The starting design was an antibody Fv set against a largely acidic face of a DUF1508 domain-containing protein from a Caldilineaceae bacterium. All structures were generated by models, and binding effects were predicted from those interfaces rather than measured.

Target: MASRFISTFVAENGDSWRFEYDHDTGQGIVTGSDIDADERYKVIEGVANDLVMDSEEKRWLLAAWEEATGRRSEFHDEISA

Starting design: VH: DVQLVESGGGLVQPGGSRKLSCAASGFTFGSKSMHWVRQAPEMGLEWVAYIRKSGSKKYYGDTVKGRFTISRDNPKNTLFLQMTSLRSEDTAMYYCARRSLSLDDDDEPENYWGQGTSVTVSS VL: NIMLTQSPSSLAVSAGERVTMSCKSTQSDLLGLLLYKNLAWYQQKPGQSPKLLIYWRTNRASGVPDRFTGSGSGTDFTLTINSVQPEDLAVYYCHQRDKPYTFGGGTKLEIK

Predicted complex (target, then binder):
């Protein structure tokens, strides 16, 4: 059975994003076409801390994490507001 | 060797403008996100601005939002900070910085800073 | 929002003494599990730019003497200097990469 969830997103400016969640380890990782090529950012509660994102990008990532985990993030109200 | 050299500082009157430059060498500049960080006299470090590697997205600290613009010229390996509506509170040493996050606990994150360029806003 | 509170704001000690300084985050323990792993300490000597000292809470950066030790868990983090040397005169900043580049207010270390 597949143990990974994958979501991709193309922002209004054409930047591409990829979120990957591994159900076996509980690790979420986000990567993007316009961030450092050798970096993969860890995602906790739908947030990629230490990565500067705009509202569009933050809302996508939160929604993807909530879909992958079936959980509501601690940051849901802050980011979805 | 990675090198970052800031320039363009100096004395400026309140309400004035100034454009800072940061010349980068020793790495592929266009593949790295860049920052400006400042330190006022006898104060701690304050993050000022961030720009993605292509320059398409830019983010600012609350104290400078609307007054400062970060930009980059990747073919020329140069980062810029355009400052306008300068206030006495903007008096600081300004550093450009390259930072990256490592996913592996054992890997030391890259953290390179320039020597800084001083901006003094005085009437 | 995440805040980093450093204490004390300054201290003065004699060479050879052991010093401990603190950095406290307002982040919750759950989210802090990843975030406190990504805590760093910077040293800024007079007239110099900041230098990375400790990353991932406990790992010394290249060239950093073993008298510098980072520790802590949850929301409380500590930098310890086992036997302070005169060249350790500096301001020490903690830093979390949880929001864009949040720094603590710093701890100034003076040598008597």
């Amino acid at each position: 059975m597949a143990s990974r969830f994958i979501s991709t997103f193309v922002a209004e400016n054409g930047d591409s994003w990829r979120f990957e969640y591994d159900h076996d380890t509980g690790q979420g990782i986000v990567t993007g076409s316009d961030i450092d090529a050798d970096e993969r950012y860890k995602v906790i509660e739908g947030v990629a801390n230490d990565l500067v994102m705009d509202s569009e990008e933050k809302r996508w990532l939160l929604a993807a994490w909530e879909e992958a985990t079936g959980r509501r993030s601690e940051f849901h109200d802050e980011i979805s507001a | 060797d990675v090198q970052l050299v800031e320039s363009g500082g100096g004395l400026v009157q309140p309400g004035g403008s100034r454009k800072l430059s940061c010349a980068a060498s020793g790495f592929t500049f266009g593949s790295k996100s860049m920052h400006w960080v400042r330190q006022a006299p006898e104060m701690g470090l304050e993050w000022v601005a961030y720009i993605r590697k292509s320059g398409s997205k830019k983010y600012y600290g609350d104290t400078v939002k609307g007054r400062f613009t970060i930009s980059r010229d990747n073919p020329k390996n140069t980062l810029f900070l355009q400052m306008t509506s300068l206030r006495s509170e903007d008096t600081a040493m300004y550093y450009c910085a390259r930072r990256s996050l490592s996913l592996d606990d054992d890997d030391e994150p890259e953290n390179y800073w320039g020597q800084g360029t001083s901006v003094t806003v005085s009437s | 929002n995440i805040m980093l509170t450093q204490s004390p704001s300054s201290l003065a000690v004699s060479a050879g003494e052991r010093v401990t300084m603190s950095c406290k985050s307002t982040q919750s323990d759950l989210l802090g599990l990843l975030l406190y792993k990504n805590l760093a300490w910077y040293q800024q000597k007079p007239g110099q730019s900041p230098k990375l000292l400790i990353y991932w809470r406990t790992n010394r950066a290249s060239g950093v003497p073993d008298r510098f030790t980072g520790s802590g868990s949850g929301t409380d983090f500590t930098l310890t200097i086992n036997s302070v040397q005169p060249e350790d005169l500096a301001v020490y900043y903690c830093h979390q990469r949880d929001k864009p580049y949040t720094f603590g207010g710093g701890t100034k270390l003076e040598i008597k």

With each chain numbered sequentially, heavy-chain CDR-H2 lay across target Asp34, Ile35 and the stretch from Val52 to Glu57, while CDR-H3 met target Glu39 to Tyr41. The light chain reached target Asp50, Val52 and Phe75. Each variant was compared with its parent, the best design up to that point.

## Variant 1

Heavy-chain Y59F removed the hydroxyl from a CDR-H2 tyrosine that lay against target Val52, Met53 and Asp54 and hydrogen-bonded to the Asp54 backbone. The substitution was predicted to boost binding greatly, and this variant became the parent. Phe59 kept all three packing contacts, and heavy-chain Leu103 gained one with target Glu39. Burying the hydroxyl may have cost more than its hydrogen bond repaid.

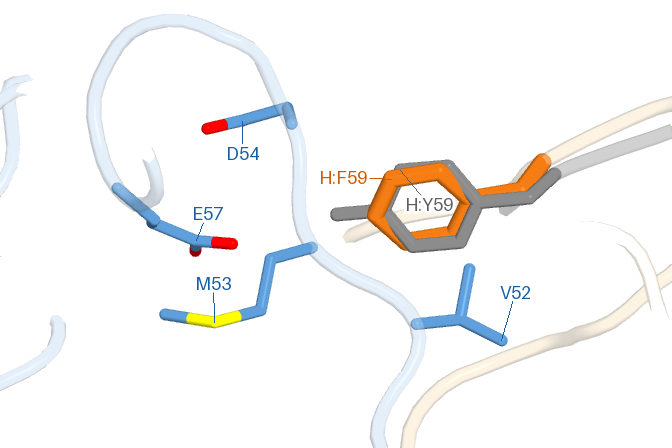
Heavy-chain Y59F is shown with the old side chain gray, the new one orange, and target Val52, Met53, Asp54 and Glu57 blue. Each close-up shows one of several predicted models, with close polar atoms joined by dashes; only those that persist from model to model count as bonds in the text.

## Variant 2

Heavy-chain R52G and F59W both altered CDR-H2. Arg52 had touched target Trp17, Asp34 and Ile35, hydrogen-bonded to the Val52 backbone and paired with Glu57, while Phe59 covered target Val52 to Asp54. Predicted binding was sharply reduced. The complex could not be modelled reliably, so the loss of arginine's many contacts was only a plausible explanation.

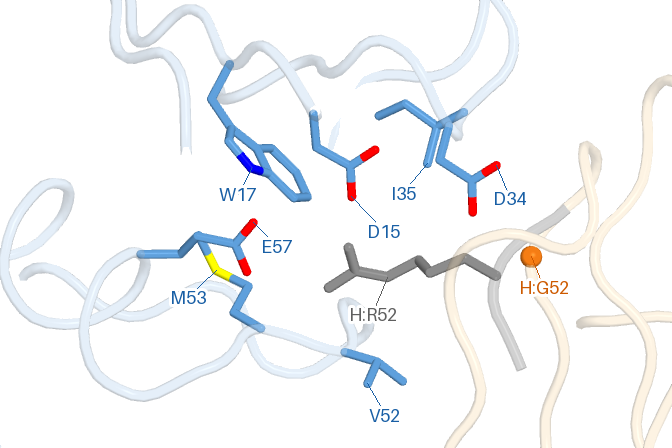
Heavy-chain R52G is shown with target Trp17, Asp34, Ile35, Val52 and Glu57.

## Variant 3

Heavy-chain S54R came with light-chain L34W and K99W. Ser54 had hydrogen-bonded to target Asp34, Leu34 touched target Ile44, and Lys99 met target Val52 and the Met53 backbone. The variant was predicted to bind worse. Arg54 added a salt bridge to target Asp15, but Trp34 found no stable contact and Trp99 lost the backbone bond. These losses may have outweighed the new charge pair.

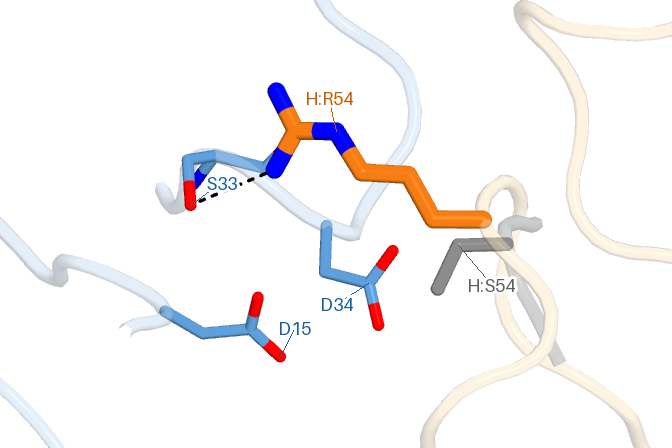
Heavy-chain S54R is shown with target Asp15, Ser33 and Asp34.

## Variant 4

Heavy-chain F59Y restored the hydroxyl beside target Val52 to Asp54, alongside light-chain Q27Y and D29E in CDR-L1. Gln27 had no lasting contact, while Asp29 touched target Phe75 near Glu74. Together they were predicted to diminish binding greatly. Tyr59 retained only Val52, and neither new light-chain residue engaged the target. This agreed with the earlier preference for phenylalanine, though Glu29 may have contributed.

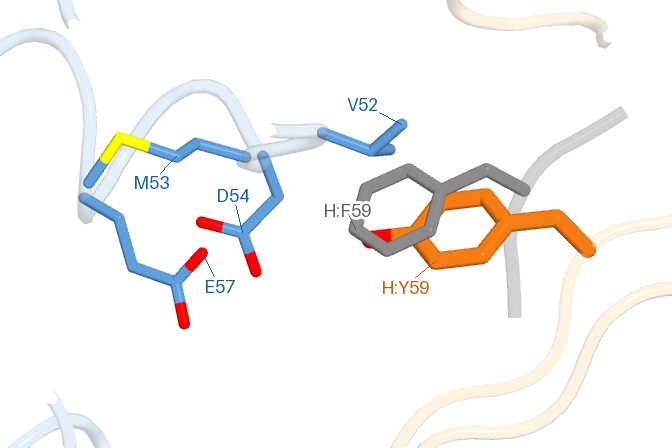
Heavy-chain F59Y is shown with target Val52, Met53, Asp54 and Glu57.

## Variant 5

Light-chain L31I changed the branching of a CDR-L1 side chain resting on target Phe75. Predicted binding was essentially unchanged, and the parent was kept. Ile31 lost that contact, while light-chain Lys99 gained a salt bridge to target Glu78. Either the leucine contributed little or the shifts offset each other.

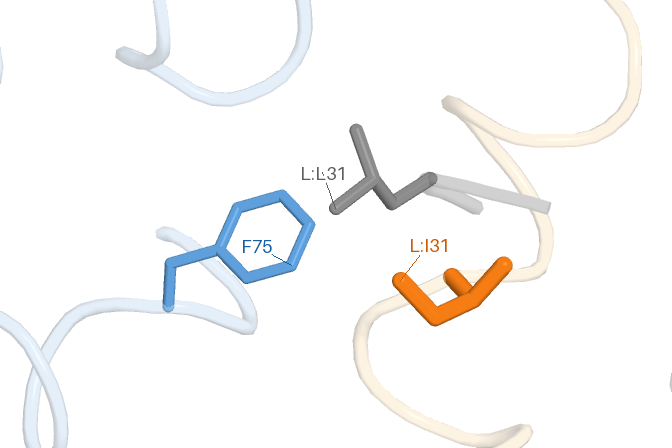
Light-chain L31I is shown with target Phe75.

## Variant 6

Heavy-chain R52T replaced the arginine spanning target Trp17, Asp34, Ile35, Val52 and Glu57. Light-chain L34R and N38L replaced residues that touched target Ile44 and hydrogen-bonded to target Asn49, respectively. The variant was predicted to bind far worse. No dependable binding arrangement emerged, as with the earlier removal of Arg52. This suggested an anchoring role, although neither variant isolated it.

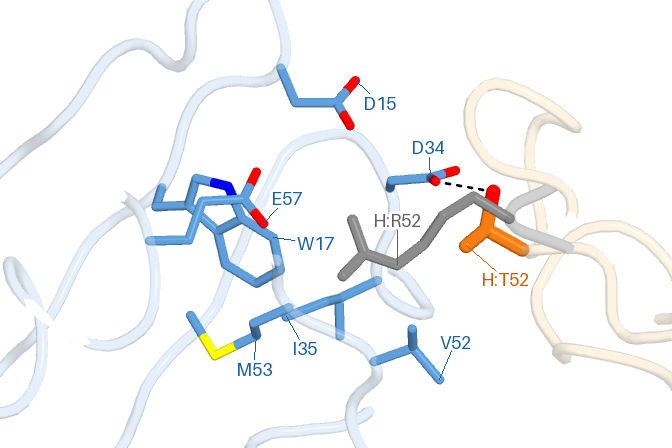
Heavy-chain R52T is shown with target Trp17, Asp34, Ile35, Val52 and Glu57.

## Variant 7

Heavy-chain S31T, S56G and F59L were combined. Ser31 had grazed target Asp36 and Ala37, Ser56 hydrogen-bonded to target Asn13 and Asp34, and Phe59 covered target Val52 to Asp54. Predicted binding was greatly reduced. Gly56 lost both hydrogen bonds and Leu59 reached only Val52, so both smaller residues probably loosened the hold of CDR-H2.

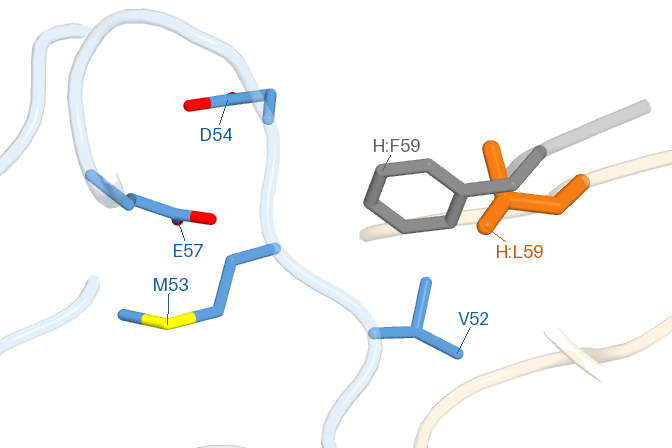
Heavy-chain F59L is shown with target Val52, Met53, Asp54 and Glu57.

## Variant 8

Heavy-chain L101F in CDR-H3 was paired with light-chain R97Y in CDR-L3. Leu101 had touched target Glu39, and Arg97 formed a salt bridge with target Asp50. The pair was predicted to boost binding and was carried forward.

Both new rings lay against Asp50, and the Phe101 backbone hydrogen-bonded to it. Heavy-chain Arg99 took over the salt bridge, while heavy-chain Arg98 paired with target Asp36. The interface apparently gained packing without leaving Asp50 short of a positive partner.

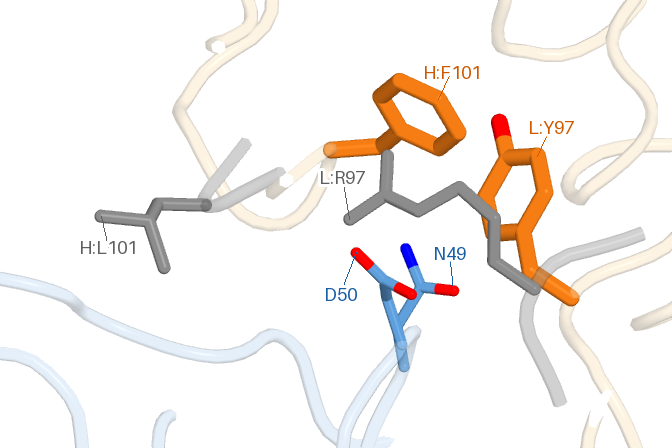
Heavy-chain L101F and light-chain R97Y are shown with target Asn49 and Asp50, the old binder overlaid on the new pose.

## Variant 9

Heavy-chain S100F joined light-chain L31Y and D98V. Ser100 had only brushed target Asp36, Glu39, Tyr41 and Asp50; Leu31 touched target Phe75, and Asp98 had no stable partner. Predicted binding was improved, making this the parent.

Phe100 lay across target Glu39, Arg40 and Tyr41, and Tyr31 kept Phe75 while hydrogen-bonding to target Glu78. Val98 stayed unengaged. At target Asp36, heavy-chain Ser33 lost its hydrogen bonds and heavy-chain Lys32 gained a salt bridge. The rings probably filled underused space, but neither could be credited alone.

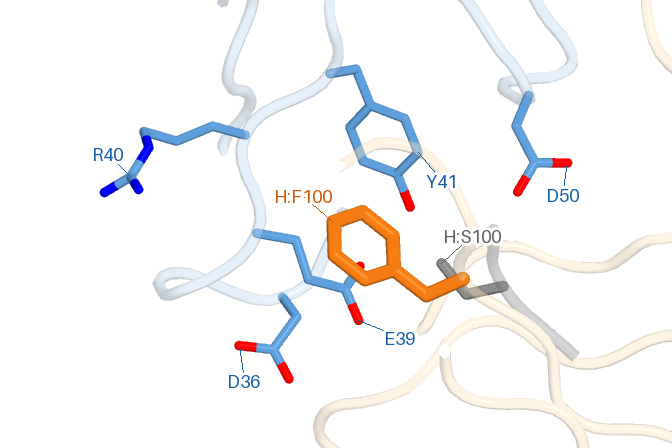
Heavy-chain S100F is shown with target Asp36, Glu39, Arg40, Tyr41 and Asp50.

## Variant 10

Heavy-chain D107S accompanied light-chain Y31L and L34M. Asp107 had no persistent contact, Tyr31 met target Phe75 and Glu78, and Leu34 touched target Ile44, Val47 and Phe75. The variant was predicted to bind about as well as the parent, which was retained. Leu31 lost the Glu78 bond but kept Phe75, and Met34 touched target Ile44, Glu45 and Phe75. Preserving the hydrophobic cover seemed sufficient here.

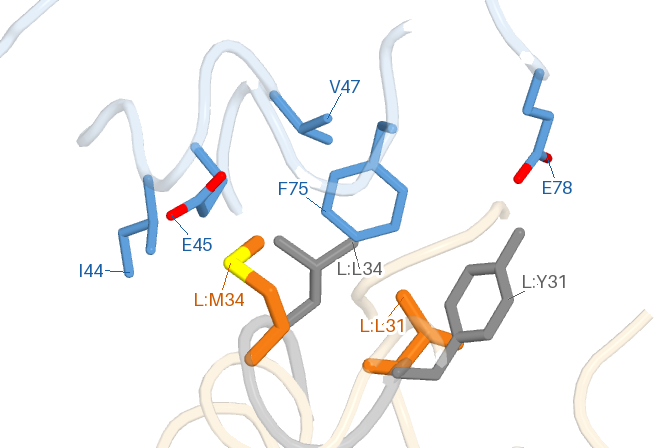
Light-chain L34M and Y31L are shown with target Ile44, Glu45, Val47, Phe75 and Glu78.

## Variant 11

Heavy-chain S33Q, S56T and F100L altered one residue in each CDR. Ser33 had skimmed target Tyr41, Ser56 hydrogen-bonded to target Asp34, and Phe100 covered target Glu39 to Tyr41. The set was predicted to diminish binding. Gln33 gained contacts with target Ile35 and Tyr41, and Thr56 kept its bond. However, Leu100 reached only Glu39, which lost its salt bridges to heavy-chain Lys32 and Arg98. Those losses probably dominated.

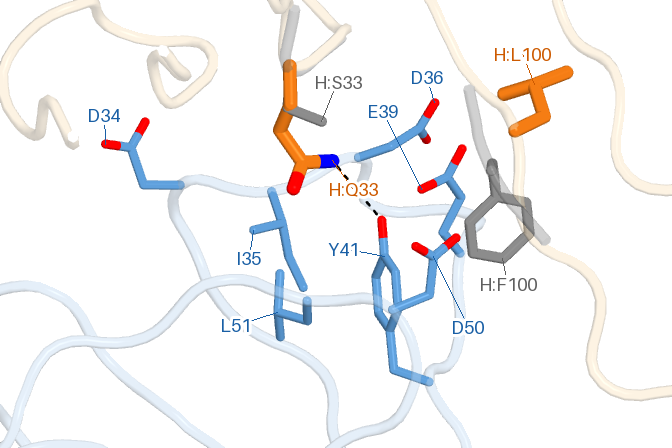
Heavy-chain F100L and S33Q are shown with target Ile35, Asp36, Glu39, Tyr41 and Asp50.

## Variant 12

Heavy-chain F59S and F101L came with light-chain L33F. Phe59 had covered target Val52 to Asp54, the Phe101 backbone bonded to target Asp50, and Leu33 touched target Glu74. Predicted binding was much reduced. Ser59 reached only Val52, Leu101 touched Asp50 without the hydrogen bond, and Phe33 made no lasting contact. Losing the ring at position 59 was a likely contributor.

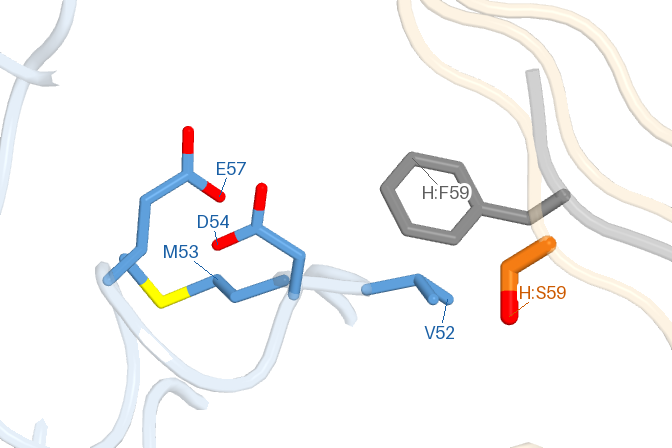
Heavy-chain F59S is shown with target Val52, Met53, Asp54 and Glu57.

## Variant 13

Heavy-chain K32N replaced a CDR-H1 lysine that formed salt bridges with target Asp36 and Glu39. This single substitution was predicted to diminish binding greatly. Asn32 scarcely reached Asp36. Heavy-chain Arg98 also lost its bridge to Glu39, and heavy-chain Phe100 lost its contact with target Tyr41. The long, positive side chain apparently both balanced the acidic loop and steadied neighbouring contacts.

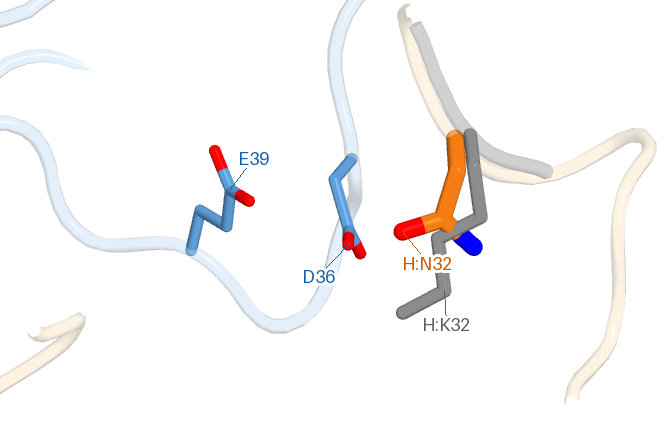
Heavy-chain K32N is shown with target Asp36 and Glu39.

## Variant 14

Heavy-chain F59I and R99Y were combined with light-chain Y101A. Phe59 had covered target Val52 to Asp54, Arg99 paired with target Asp50, and Tyr101 hydrogen-bonded to Asp50 while touching Val52. The variant was predicted to bind worse. Ile59 kept the same packing partners, but Tyr99 only grazed Asp50 and Ala101 lost contact. Weaker engagement of Asp50 was a plausible cause.

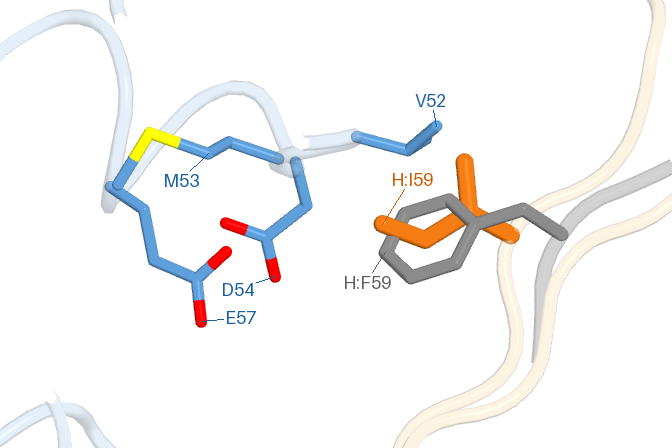
Heavy-chain F59I is shown with target Val52, Met53, Asp54 and Glu57.

## Variant 15

Heavy-chain S31G and F100I accompanied light-chain L34M. Ser31 had brushed target Ile35 and Asp36, Phe100 covered target Glu39 to Tyr41, and Leu34 touched target Ile44, Val47 and Phe75. A large reduction in binding was predicted. Neither Ile100 nor Met34 held a stable contact, and Glu39 lost both salt bridges. Because Met34 had been tolerated in variant 10, suspicion fell mainly on the heavy-chain substitutions, particularly the loss of the ring.

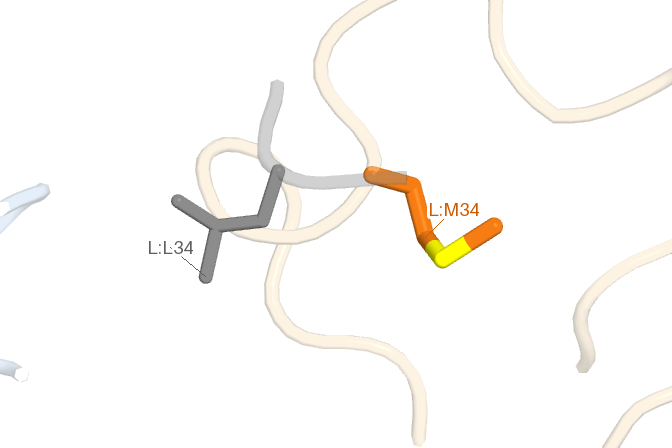
Light-chain L34M is shown with the old binder overlaid on the new pose and no target residue near enough to draw.

## Variant 16

Heavy-chain R98L and F101Y joined light-chain W56Y in CDR-L2. Arg98 had paired with target Glu39, the Phe101 backbone bonded to target Asp50, and Trp56 rested on target Lys42. Predicted binding was reduced. Tyr101 lay against target Tyr41 and Asp50, but Leu98 and Tyr56 were disengaged. The new packing probably failed to make up for the lost salt bridge and tryptophan contact.

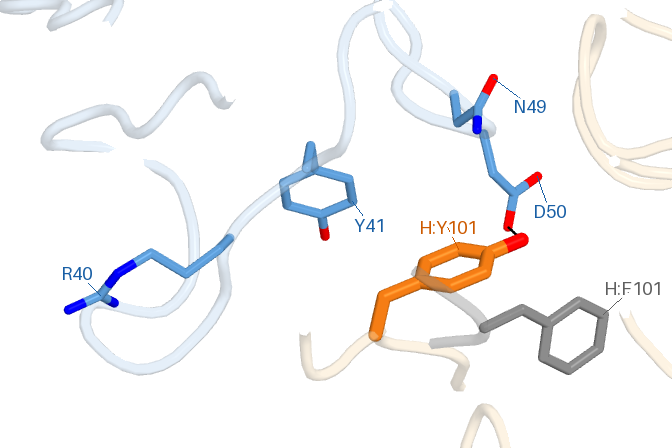
Heavy-chain F101Y is shown with target Arg40, Tyr41, Asn49 and Asp50, the old binder overlaid on the new pose.

## The final design and its lessons

Variant 9 was the best overall and was predicted to bind far better than the start, with a confidently modelled interface. It carried heavy-chain Y59F, S100F and L101F, and light-chain L31Y, R97Y and D98V.

Final design: VH: DVQLVESGGGLVQPGGSRKLSCAASGFTFGSKSMHWVRQAPEMGLEWVAYIRKSGSKKFYGDTVKGRFTISRDNPKNTLFLQMTSLRSEDTAMYYCARRFFSLDDDDEPENYWGQGTSVTVSS VL: NIMLTQSPSSLAVSAGERVTMSCKSTQSDLYGLLLYKNLAWYQQKPGQSPKLLIYWRTNRASGVPDRFTGSGSGTDFTLTINSVQPEDLAVYYCHQYVKPYTFGGGTKLEIK

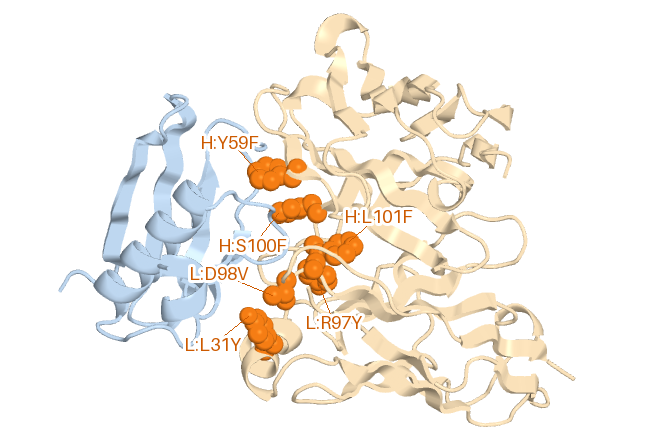
The final complex is shown with the target pale blue, the binder pale orange and the side chains that differ from the start as orange spheres.

The predictions favored long, positive side chains facing the target's acids. The clearest case was heavy-chain Lys32 between target Asp36 and Glu39. Combined substitutions also supported heavy-chain Arg52, Arg98 and Arg99, opposite target Glu57, Glu39 and Asp50, respectively.

They also favored aromatic packing, most clearly phenylalanine over tyrosine at heavy-chain position 59, against target Val52 to Asp54. Heavy-chain Phe100 over target Glu39 to Tyr41, and heavy-chain Phe101 with light-chain Tyr97 around target Asp50, were favored as parts of combinations. Light-chain positions 31 and 34, near target Ile44 and Phe75, accepted more than one hydrophobic side chain.

The changes to avoid, by these predictions, were removing the heavy-chain positive anchors, restoring the hydroxyl at heavy-chain position 59, and trading the rings at heavy-chain positions 59 and 100 for smaller side chains.